The starting design was an antibody Fv directed at a DUF4144 family protein from an unclassified Pseudoalteromonas, or possibly one domain of that protein. Its heavy (HC) and light (LC) variable domains are numbered sequentially along each chain, and residues without a chain label belong to the target. Every structure and binding effect here was computed, so each is a plausible estimate and none is a measurement.

Target sequence: MAKKPYPRLLVLDQSIEFIDSEETFNDSLHGLDEATKRDTFYILEDGQCFDLAGNKVTTLGMAELTALVQQQLIAEGQCCVSKLQLQDVSQAFSLLSEWA

Starting design: VH: EVQLVESGAEVKKPGASVKVSCKASGYTYRVDIIHWVRQAPGQRLEWMGWIIVNIGDTKYSQKFQDRVTITRDTSASTAYMELSSLRSEDTAIYYCARNGSARDPSGKKPRGVQGAYWGQGTLVTVSS VL: QSALTQPASVSGSPGQSITISCTGTSSDIGYSNYVSWFQQHPGKAPKLMLYDVSKRPSGVSSRFSGSKSGNTASLTISGLQAEDEADYYCSSDTSSGLMVFGGGTKLTVL

Backbone model:
């Protein structure tokens, strides 16, 4: 059987969000314009990236992933993350999970 | 309810090490940061370092970086601060402090709150 | 790394307002939106009074307010009460991902 597609990280409009279900995924995409949807992709736990049509797209580099996570945590009021450097994708999942 | 309970007072000789624990209970924020801060008698607060409990990442004050190690045990919900090569000047109360969260009325997600919770402090006395 | 500069002491009479300054550099106070203020009574752990420059945690009196301009943050306490007599510390993050405290201010209510 194919592996489960969740959890995933949704990269939307320069933000990054932990998604743990298809329901939550669809809710996050509701009401978005087509230009925004075109630039939206998601990241699986193994680091592979997909557009909203399910096509594989270029894997995000660690520096780019770090910047997205930093920006999200700063927007959420977390100090001291400006020099955070992610070692791997699993750290992004750990930092963005609502249940960590 | 969020609580931070530190280990008991310690008496040490110069040259020894001390390891203070901080048991954290309750959920605060998805990014769980614990700081260590000390205060010598009659002196100001000094930040020693922090740990991001989620991933084990640490930062240390330049003053302490050669002698301090901050670690955690996620299964025990406990952070540790170990200070080595103790001197009489290291006599102080050692606090752990944990970030919290607050709801932003205009947003859906909680916001981080730096230094929201503090342990009771651990007195470490270094004398010959 | 240098401590943030606070006056060593300030005083005021019951009912009056006082302001405690906290001066740093463009690498800390001037950089940061995460300035905090802590109150510490003798023998007690510090208590968070303000975070993010001016925000009050639940349970903190509206008599406590905060602001920042350039490299200086300020804590203002209005309607001074005897129980406000304590040490007050500011803190900030730095552009290097560190934290720094001020040297502390002893507030006396006369």
């Amino acid at each position: 059987m194919a592996k489960k597609p969740y959890p995933r990280l949704l990269v939307l409009d320069q933000s990054i969000e932990f998604i743990d279900s298809e329901e939550t995924f669809n809710d996050s995409l509701h009401g978005l314009d087509e230009a925004t949807k075109r630039d939206t992709f998601y990241i699986l736990e193994d680091g592979q990236c997909f557009d909203l049509a399910g096509n594989k797209v270029t894997t995000l580099g660690m520096a780019e992933l770090t910047a997205l996570v930093q920006q999200q945590l700063i927007a959420e009021g977390q100090c001291c993350v400006s020099k955070l450097q992610l070692q791997d994708v699993s750290q992004a999942f750990s930092l963005l999970s609502e249940w960590a | 309810e969020v609580q931070l309970v530190e280990s008991g007072a310690e008496v040490k000789k110069p040259g020894a090490s001390v390891k203070v624990s901080c048991k954290a209970s309750g959920y605060t924020y998805r990014v769980d940061i614990i700081h260590w801060v000390r205060q010598a008698p009659g002196q100001r607060l000094e930040w020693m370092g922090w740990i991001i409990v989620n991933i084990g990442d640490t930062k240390y004050s330049q003053k302490f970086q050669d002698r301090v190690t901050i670690t955690r045990d996620t299964s025990a919900s406990t952070a540790y601060m170990e200070l080595s090569s103790l001197r009489s000047e290291d006599t102080a109360i050692y606090y752990c402090a944990r970030n919290g969260s607050a709801r932003d009325p205009s947003g859906k997600k909680p916001r981080g709150v730096q230094g929201a919770y503090w342990g009771q402090g651990t007195l470490v006395t270094v004398s010959s | 790394q240098s401590a943030l500069t606070q006056p060593a002491s300030v005083s005021g009479s019951p009912g009056q307002s006082i302001t405690i300054s906290c001066t740093g550099t463009s690498s800390d106070i001037g950089y940061s939106n995460y300035v905090s203020w802590f109150q510490q009574h003798p023998g007690k752990a510090p208590k968070l009074m303000l975070y993010d420059v001016s925000k009050r945690p639940s349970g903190v009196s509206s008599r406590f307010s905060g602001s920042k301009s350039g490299n200086t943050a300020s804590l203002t306490i209005s309607g001074l009460q005897a129980e406000d007599e304590a040490d007050y510390y500011c803190s900030s993050d730095t552009s290097s991902g560190l934290m720094v405290f001020g040297g502390g201010t002893k507030l006396t209510v006369l």

The Fv sat over the target loop that runs from Gly77 through Cys79 and Cys80, and over the helices on either side. LC Tyr34 and HC Gln114 lay against the start of the loop, while HC Trp50 and LC Met99 met Cys80. CDR-H2 covered Gln91 and Leu95, and HC Arg30 formed salt bridges with Glu76 and Glu98.

## Mutant 1: LC Y34F

LC Tyr34, in CDR-L1, hydrogen-bonded to the Ile74 backbone and rested against Gly77, Gln78 and Cys79. Predicted affinity rose with LC Y34F, which became the incumbent. The phenylalanine touched all four residues, and HC Gln114 gained a hydrogen bond to Gln78. The ring was probably the useful part, with the hydroxyl costing more to bury than its bond repaid.

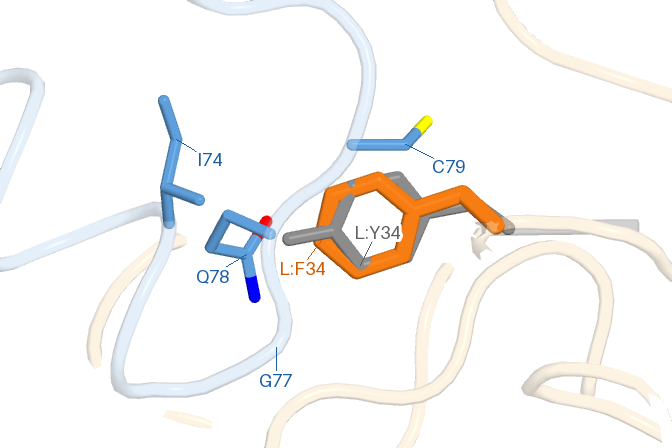
LC Y34F beside Ile74, Gly77, Gln78 and Cys79, with the old side chain gray, the new one orange and target residues blue. Each close-up shows one of several predicted models, with close polar atoms joined by dashes; the text follows the consensus of the predictions, so the two can differ.

## Mutant 2: LC S95G

LC S95G removed a CDR-L3 side chain that only grazed Ser82 and Lys83. Predicted affinity held steady, and the change was not kept. The glycine backbone hydrogen-bonded to Ser82, but HC Arg30 lost its packing against Glu98, and the two effects may have cancelled.

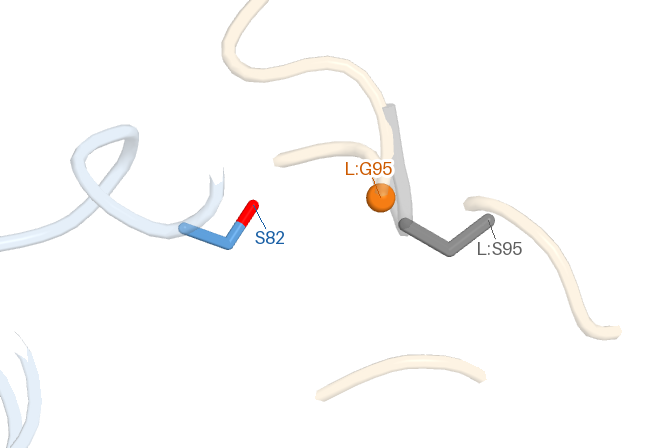
LC S95G with Ser82.

## Mutant 3: LC L98I

LC Leu98, in CDR-L3, made slight contact with Cys80. LC L98I left predicted affinity about level, so the incumbent stayed. Isoleucine was just as peripheral, which likely made the branching of the side chain unimportant.

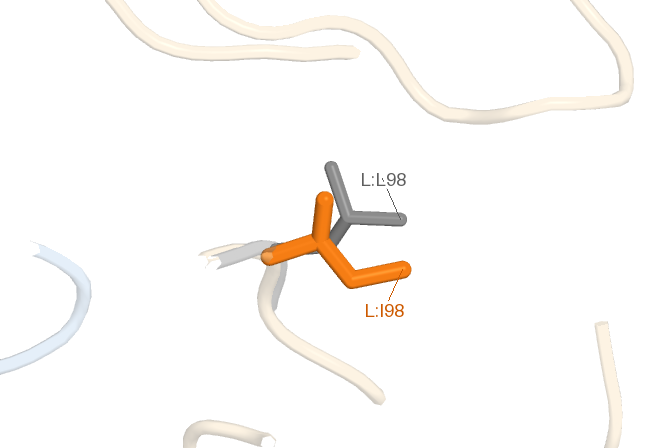
LC L98I, with no target residue near enough to be drawn.

## Mutant 4: HC Y29E + K109R

HC Tyr29, in CDR-H1, hydrogen-bonded to the side chain and backbone of Glu76, whereas HC Lys109, in CDR-H3, had no lasting target contact. With HC Y29E + K109R, predicted affinity rose, and both changes were carried forward.

The glutamate made no steady contact. The arginine lay against Glu76 and Leu96, forming a salt bridge with the first and a backbone hydrogen bond with the second, while HC Arg30 moved from Leu96 to the Ser97 backbone. A guanidinium group suits such a cluster of oxygen acceptors, though this mutant could not divide the credit between the changes.

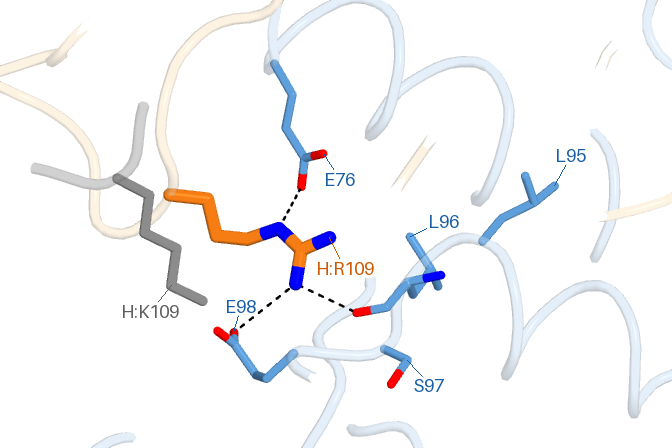
HC K109R with Glu76, Leu95, Leu96, Ser97 and Glu98.

## Mutant 5: HC Q114I

HC Q114I replaced a CDR-H3 glutamine that hydrogen-bonded to Gln78 and touched Cys79. Predicted affinity fell sharply. Isoleucine kept the Cys79 contact but could not make the hydrogen bond, suggesting that this spot needed a polar group as well as bulk.

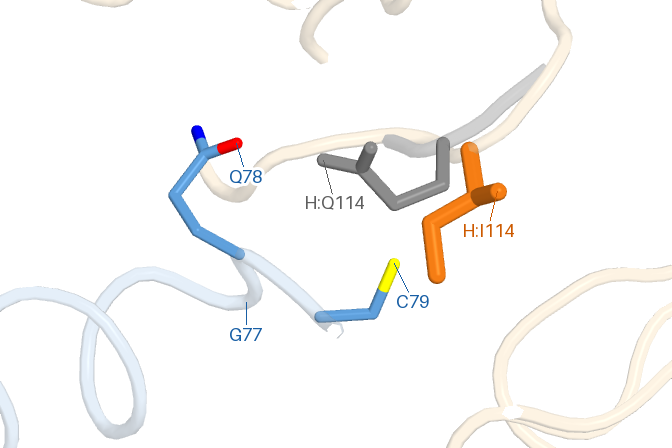
HC Q114I with Gly77, Gln78 and Cys79.

## Mutant 6: HC I52A

HC Ile52, in CDR-H2, leaned against Leu84. A large fall in predicted affinity followed HC I52A. Alanine only brushed Leu84 and Leu95, and nearby HC Asn54 lost contact with Leu95. HC Trp50 now reached Leu84, but the shorter side chain probably left this hydrophobic patch underfilled.

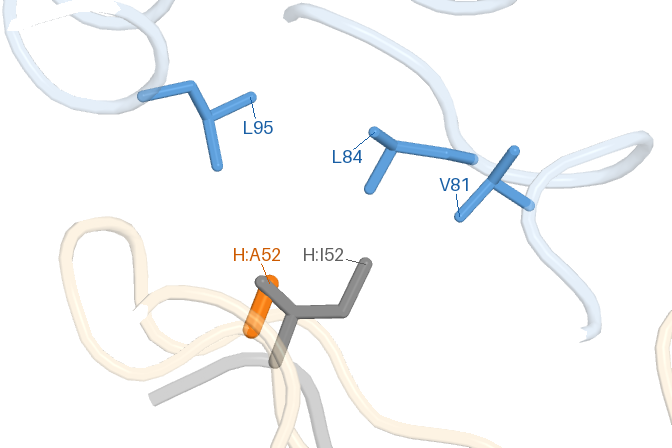
HC I52A with Val81, Leu84 and Leu95.

## Mutant 7: LC Y31E

LC Y31E changed a CDR-L1 tyrosine that hydrogen-bonded to Ser82. Predicted affinity fell. The glutamate found no stable partner, perhaps because it lacked the tyrosine's reach, and HC Lys59 lost its packing against Lys83. New contacts from LC Asp93 to Cys79 and Cys80 apparently did not compensate.

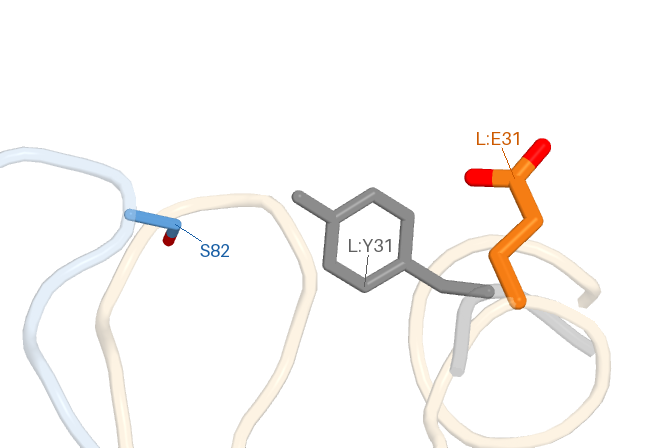
LC Y31E with Ser82.

## Mutant 8: LC F34Y

LC Phe34 lay against Ile74 and Gly77 through Cys79, and LC F34Y restored the original residue. Predicted affinity fell steeply. The hydrogen bond to the Ile74 backbone returned, while HC Lys59 again lost its packing against Lys83. The direction agreed with mutant 1, but the contacts did not explain the size of the fall.

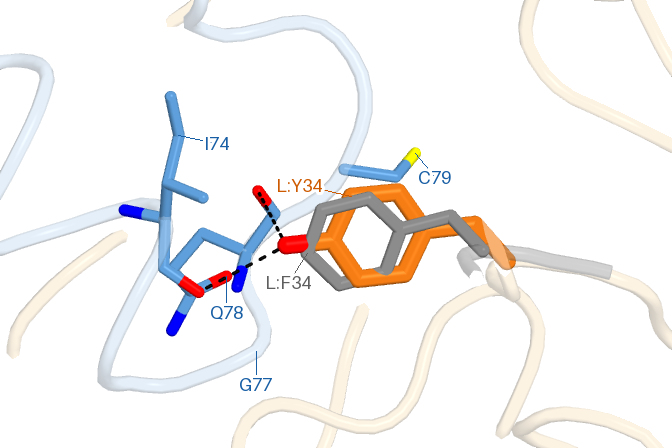
LC F34Y with Ile74, Gly77, Gln78 and Cys79.

## Mutant 9: LC S96D

LC Ser96, in CDR-L3, sat at the rim in faint contact with Lys83. LC S96D brought a rise in predicted affinity and joined the incumbent. The aspartate touched Lys83 just as lightly and formed no salt bridge, so the contacts offered no explanation. Longer-range attraction to the lysine's positive charge was a plausible cause.

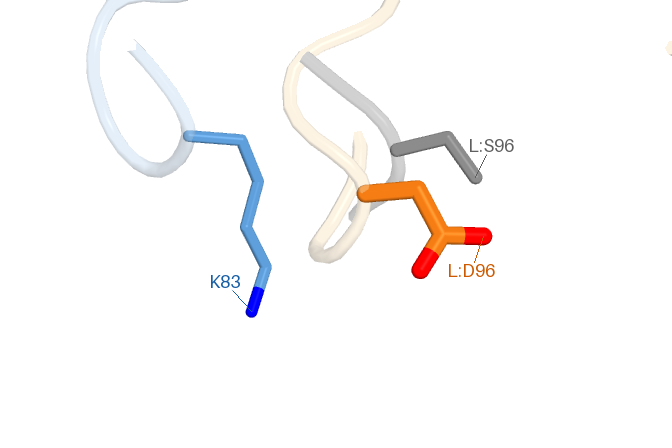
LC S96D with Lys83.

## Mutant 10: HC R109Q

HC Arg109 lay against Glu76 and Leu96, with a salt bridge to Glu76 and hydrogen bonds to the Leu96 and Ser97 backbones. Under HC R109Q, predicted affinity fell. Glutamine merely skimmed Gln72 and Glu76. Since lysine had also failed to engage here, arginine's reach and multiple donors probably mattered along with its charge.

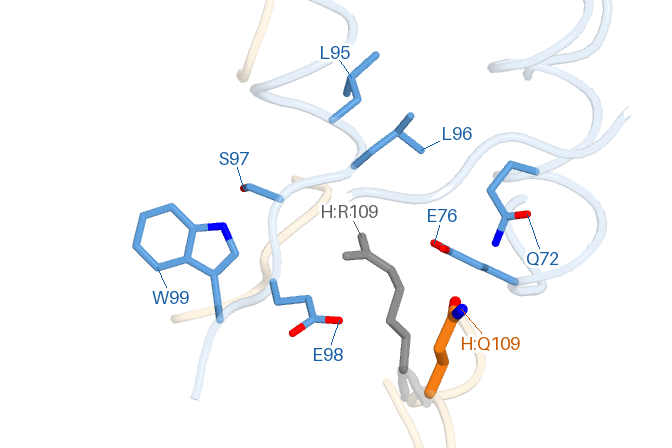
HC R109Q with Gln72, Glu76 and the stretch from Leu95 to Trp99.

## Mutant 11: HC G112T

HC G112T added a side chain to a CDR-H3 glycine that shared a backbone hydrogen bond with Glu76. The result was a steep fall in predicted affinity. That bond shifted to Gly77, and threonine both touched and hydrogen-bonded to Gln78 and Cys79. Meanwhile, HC His35 lost its contact with Cys80, and HC Trp50 lost its bond to that residue's backbone. The added bulk probably displaced the loops from a better fit.

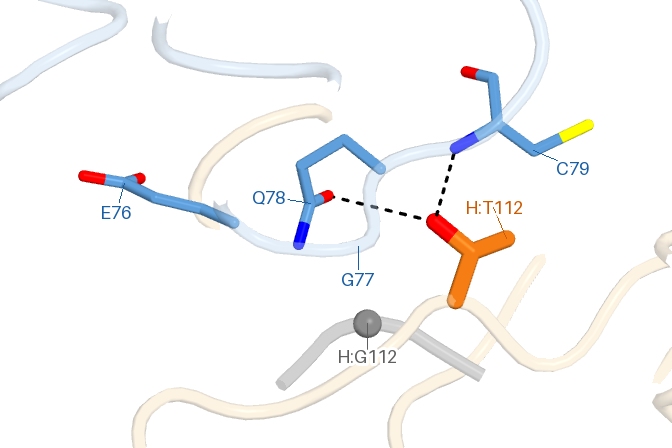
HC G112T with Glu76, Gly77, Gln78 and Cys79.

## Mutant 12: HC G112Q

HC G112Q put a longer, more flexible side chain on the same glycine, the backbone partner of Glu76. Here too, predicted affinity fell a long way. Glutamine bonded to Gly77 and Gln78 and touched Cys79, and the same two Cys80 contacts disappeared. Such similar results from different shapes suggested that the fit depended on glycine's small size or backbone freedom.

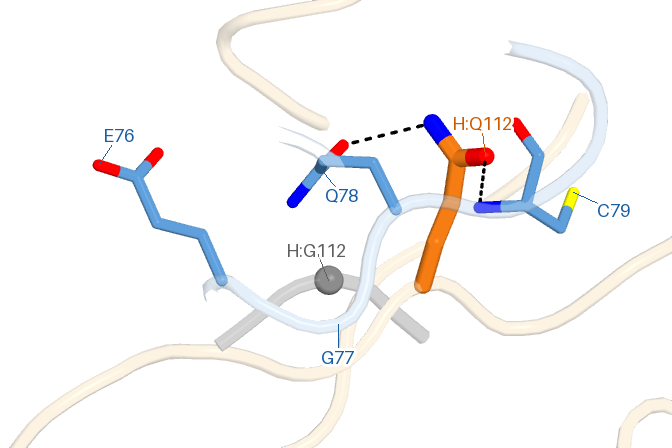
HC G112Q with Glu76, Gly77, Gln78 and Cys79.

## Mutant 13: HC R30K

In the incumbent, HC Arg30 of CDR-H1 ran along Ser97, Glu98 and Trp99. Predicted affinity fell with HC R30K. Lysine kept those contacts, reached Ala100 and hydrogen-bonded to the Glu98 backbone, so the local picture did not explain the result. The cost may have come elsewhere, as HC His35 left Cys80 and HC Ile55 lost its backbone bond to Gln91.

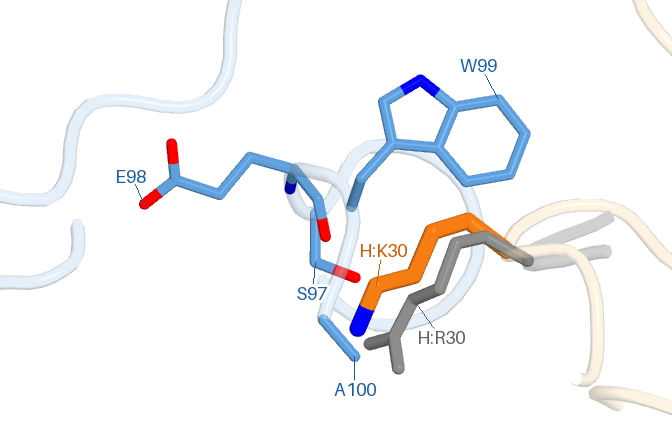
HC R30K with Ser97, Glu98, Trp99 and Ala100.

## Mutant 14: HC I55V

HC Ile55, in CDR-H2, nestled against Gln91 and Leu95 and bonded to Gln91 through its backbone. Shortening it with HC I55V made predicted affinity fall. Valine touched both residues without that bond. HC Ile52 slipped off Leu84, and HC His35 and HC Trp50 lost their Cys80 contacts, so one methylene group may have helped to seat the whole loop.

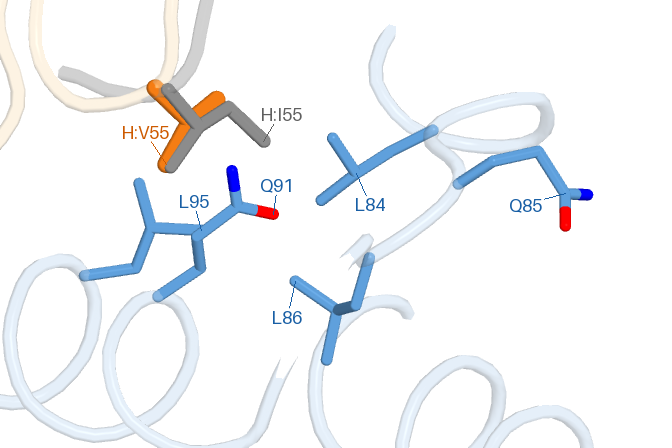
HC I55V with Leu84, Gln85, Leu86, Gln91 and Leu95.

## Mutant 15: HC I52Y + LC D93Y

HC Ile52 touched Leu84, and LC Asp93, in CDR-L3, touched Cys79 and Cys80. For HC I52Y + LC D93Y, predicted affinity fell heavily. The complex could not be modelled with confidence, leaving the new contacts unknown. Two large rings may have overcrowded the interface, but neither change could be blamed alone.

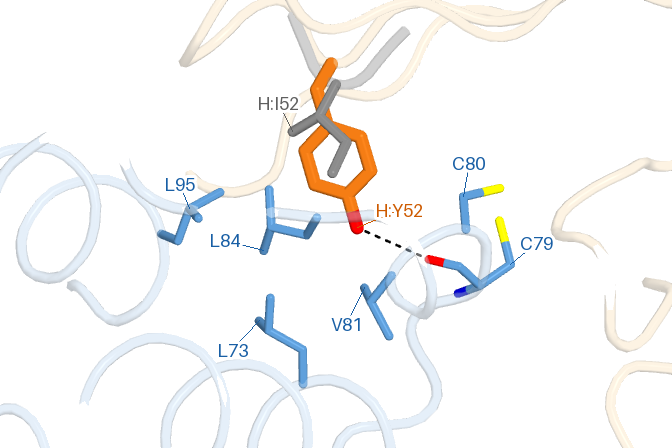
HC I52Y with Leu73, Cys79, Cys80, Val81, Leu84 and Leu95.

## Mutant 16: HC P110A

HC P110A replaced a CDR-H3 proline that had only glancing contact with Glu76. Predicted affinity fell. Alanine made equally little contact, but neighbouring HC Arg109 lost its packing against Glu76 and its bond to the Ser97 backbone. The rigid proline likely helped to aim the arginine.

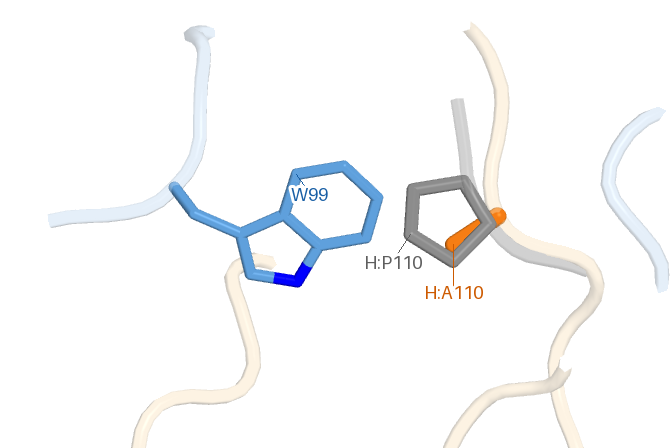
HC P110A with Trp99.

## Mutant 17: HC V113Q + LC D96Y

HC Val113, in CDR-H3, lightly touched Gly77, and LC Asp96 lightly touched Lys83. HC V113Q + LC D96Y produced a large fall in predicted affinity. The glutamine had no persistent contact, and the tyrosine stayed at the fringe of Lys83. HC His35 and HC Trp50 let go of Cys80, as HC Ile52 did of Leu84. A disturbed CDR-H3, the lost negative charge or both could have been responsible.

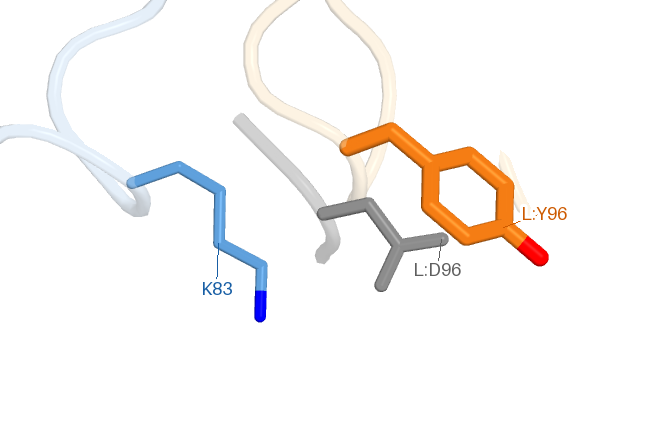
LC D96Y with Lys83.

## The final design

The best design overall was mutant 9, carrying HC Y29E + HC K109R + LC Y34F + LC S96D. Its predicted affinity was far above that of the starting design, and its interface was modelled with confidence.

Final design: VH: EVQLVESGAEVKKPGASVKVSCKASGYTERVDIIHWVRQAPGQRLEWMGWIIVNIGDTKYSQKFQDRVTITRDTSASTAYMELSSLRSEDTAIYYCARNGSARDPSGKRPRGVQGAYWGQGTLVTVSS VL: QSALTQPASVSGSPGQSITISCTGTSSDIGYSNFVSWFQQHPGKAPKLMLYDVSKRPSGVSSRFSGSKSGNTASLTISGLQAEDEADYYCSSDTSDGLMVFGGGTKLTVL

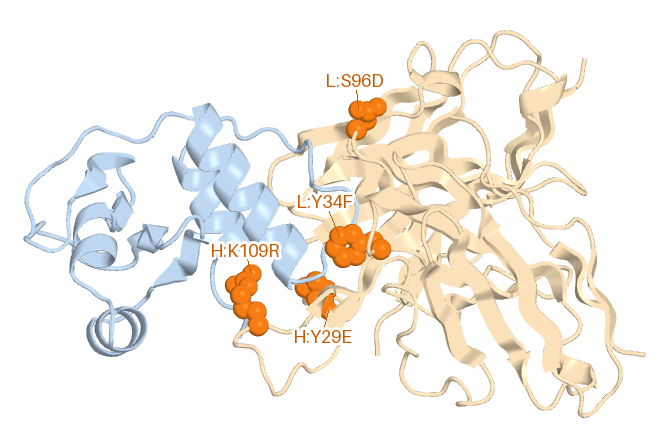
The whole final complex, with the target pale blue, the binder pale orange and side chains that differ from the start shown as orange spheres.

## What the target wants

The predictions favored a close fit around the loop from Gly77 to Cys80. That meant phenylalanine over tyrosine at LC 34, glycine at HC 112 and a polar glutamine at HC 114, with HC His35 and HC Trp50 staying against Cys80. On the hydrophobic patch formed by Leu84 and Leu95, they favored isoleucine at both HC 52 and HC 55.

Around Glu76 and the stretch from Leu96 to Trp99, arginines were preferred at HC 109 and HC 30, along with proline at HC 110. Near Ser82 and Lys83, the preferences were tyrosine at LC 31 and aspartate at LC 96, while the changes tried at LC 95 and LC 98 made little difference.

The predictions argued against trimming the CDR-H2 isoleucines, adding a side chain at HC 112 or placing tyrosines at HC 52 and LC 93 together. Extra local contacts did not raise predicted affinity when they came at the cost of the hold on Cys80.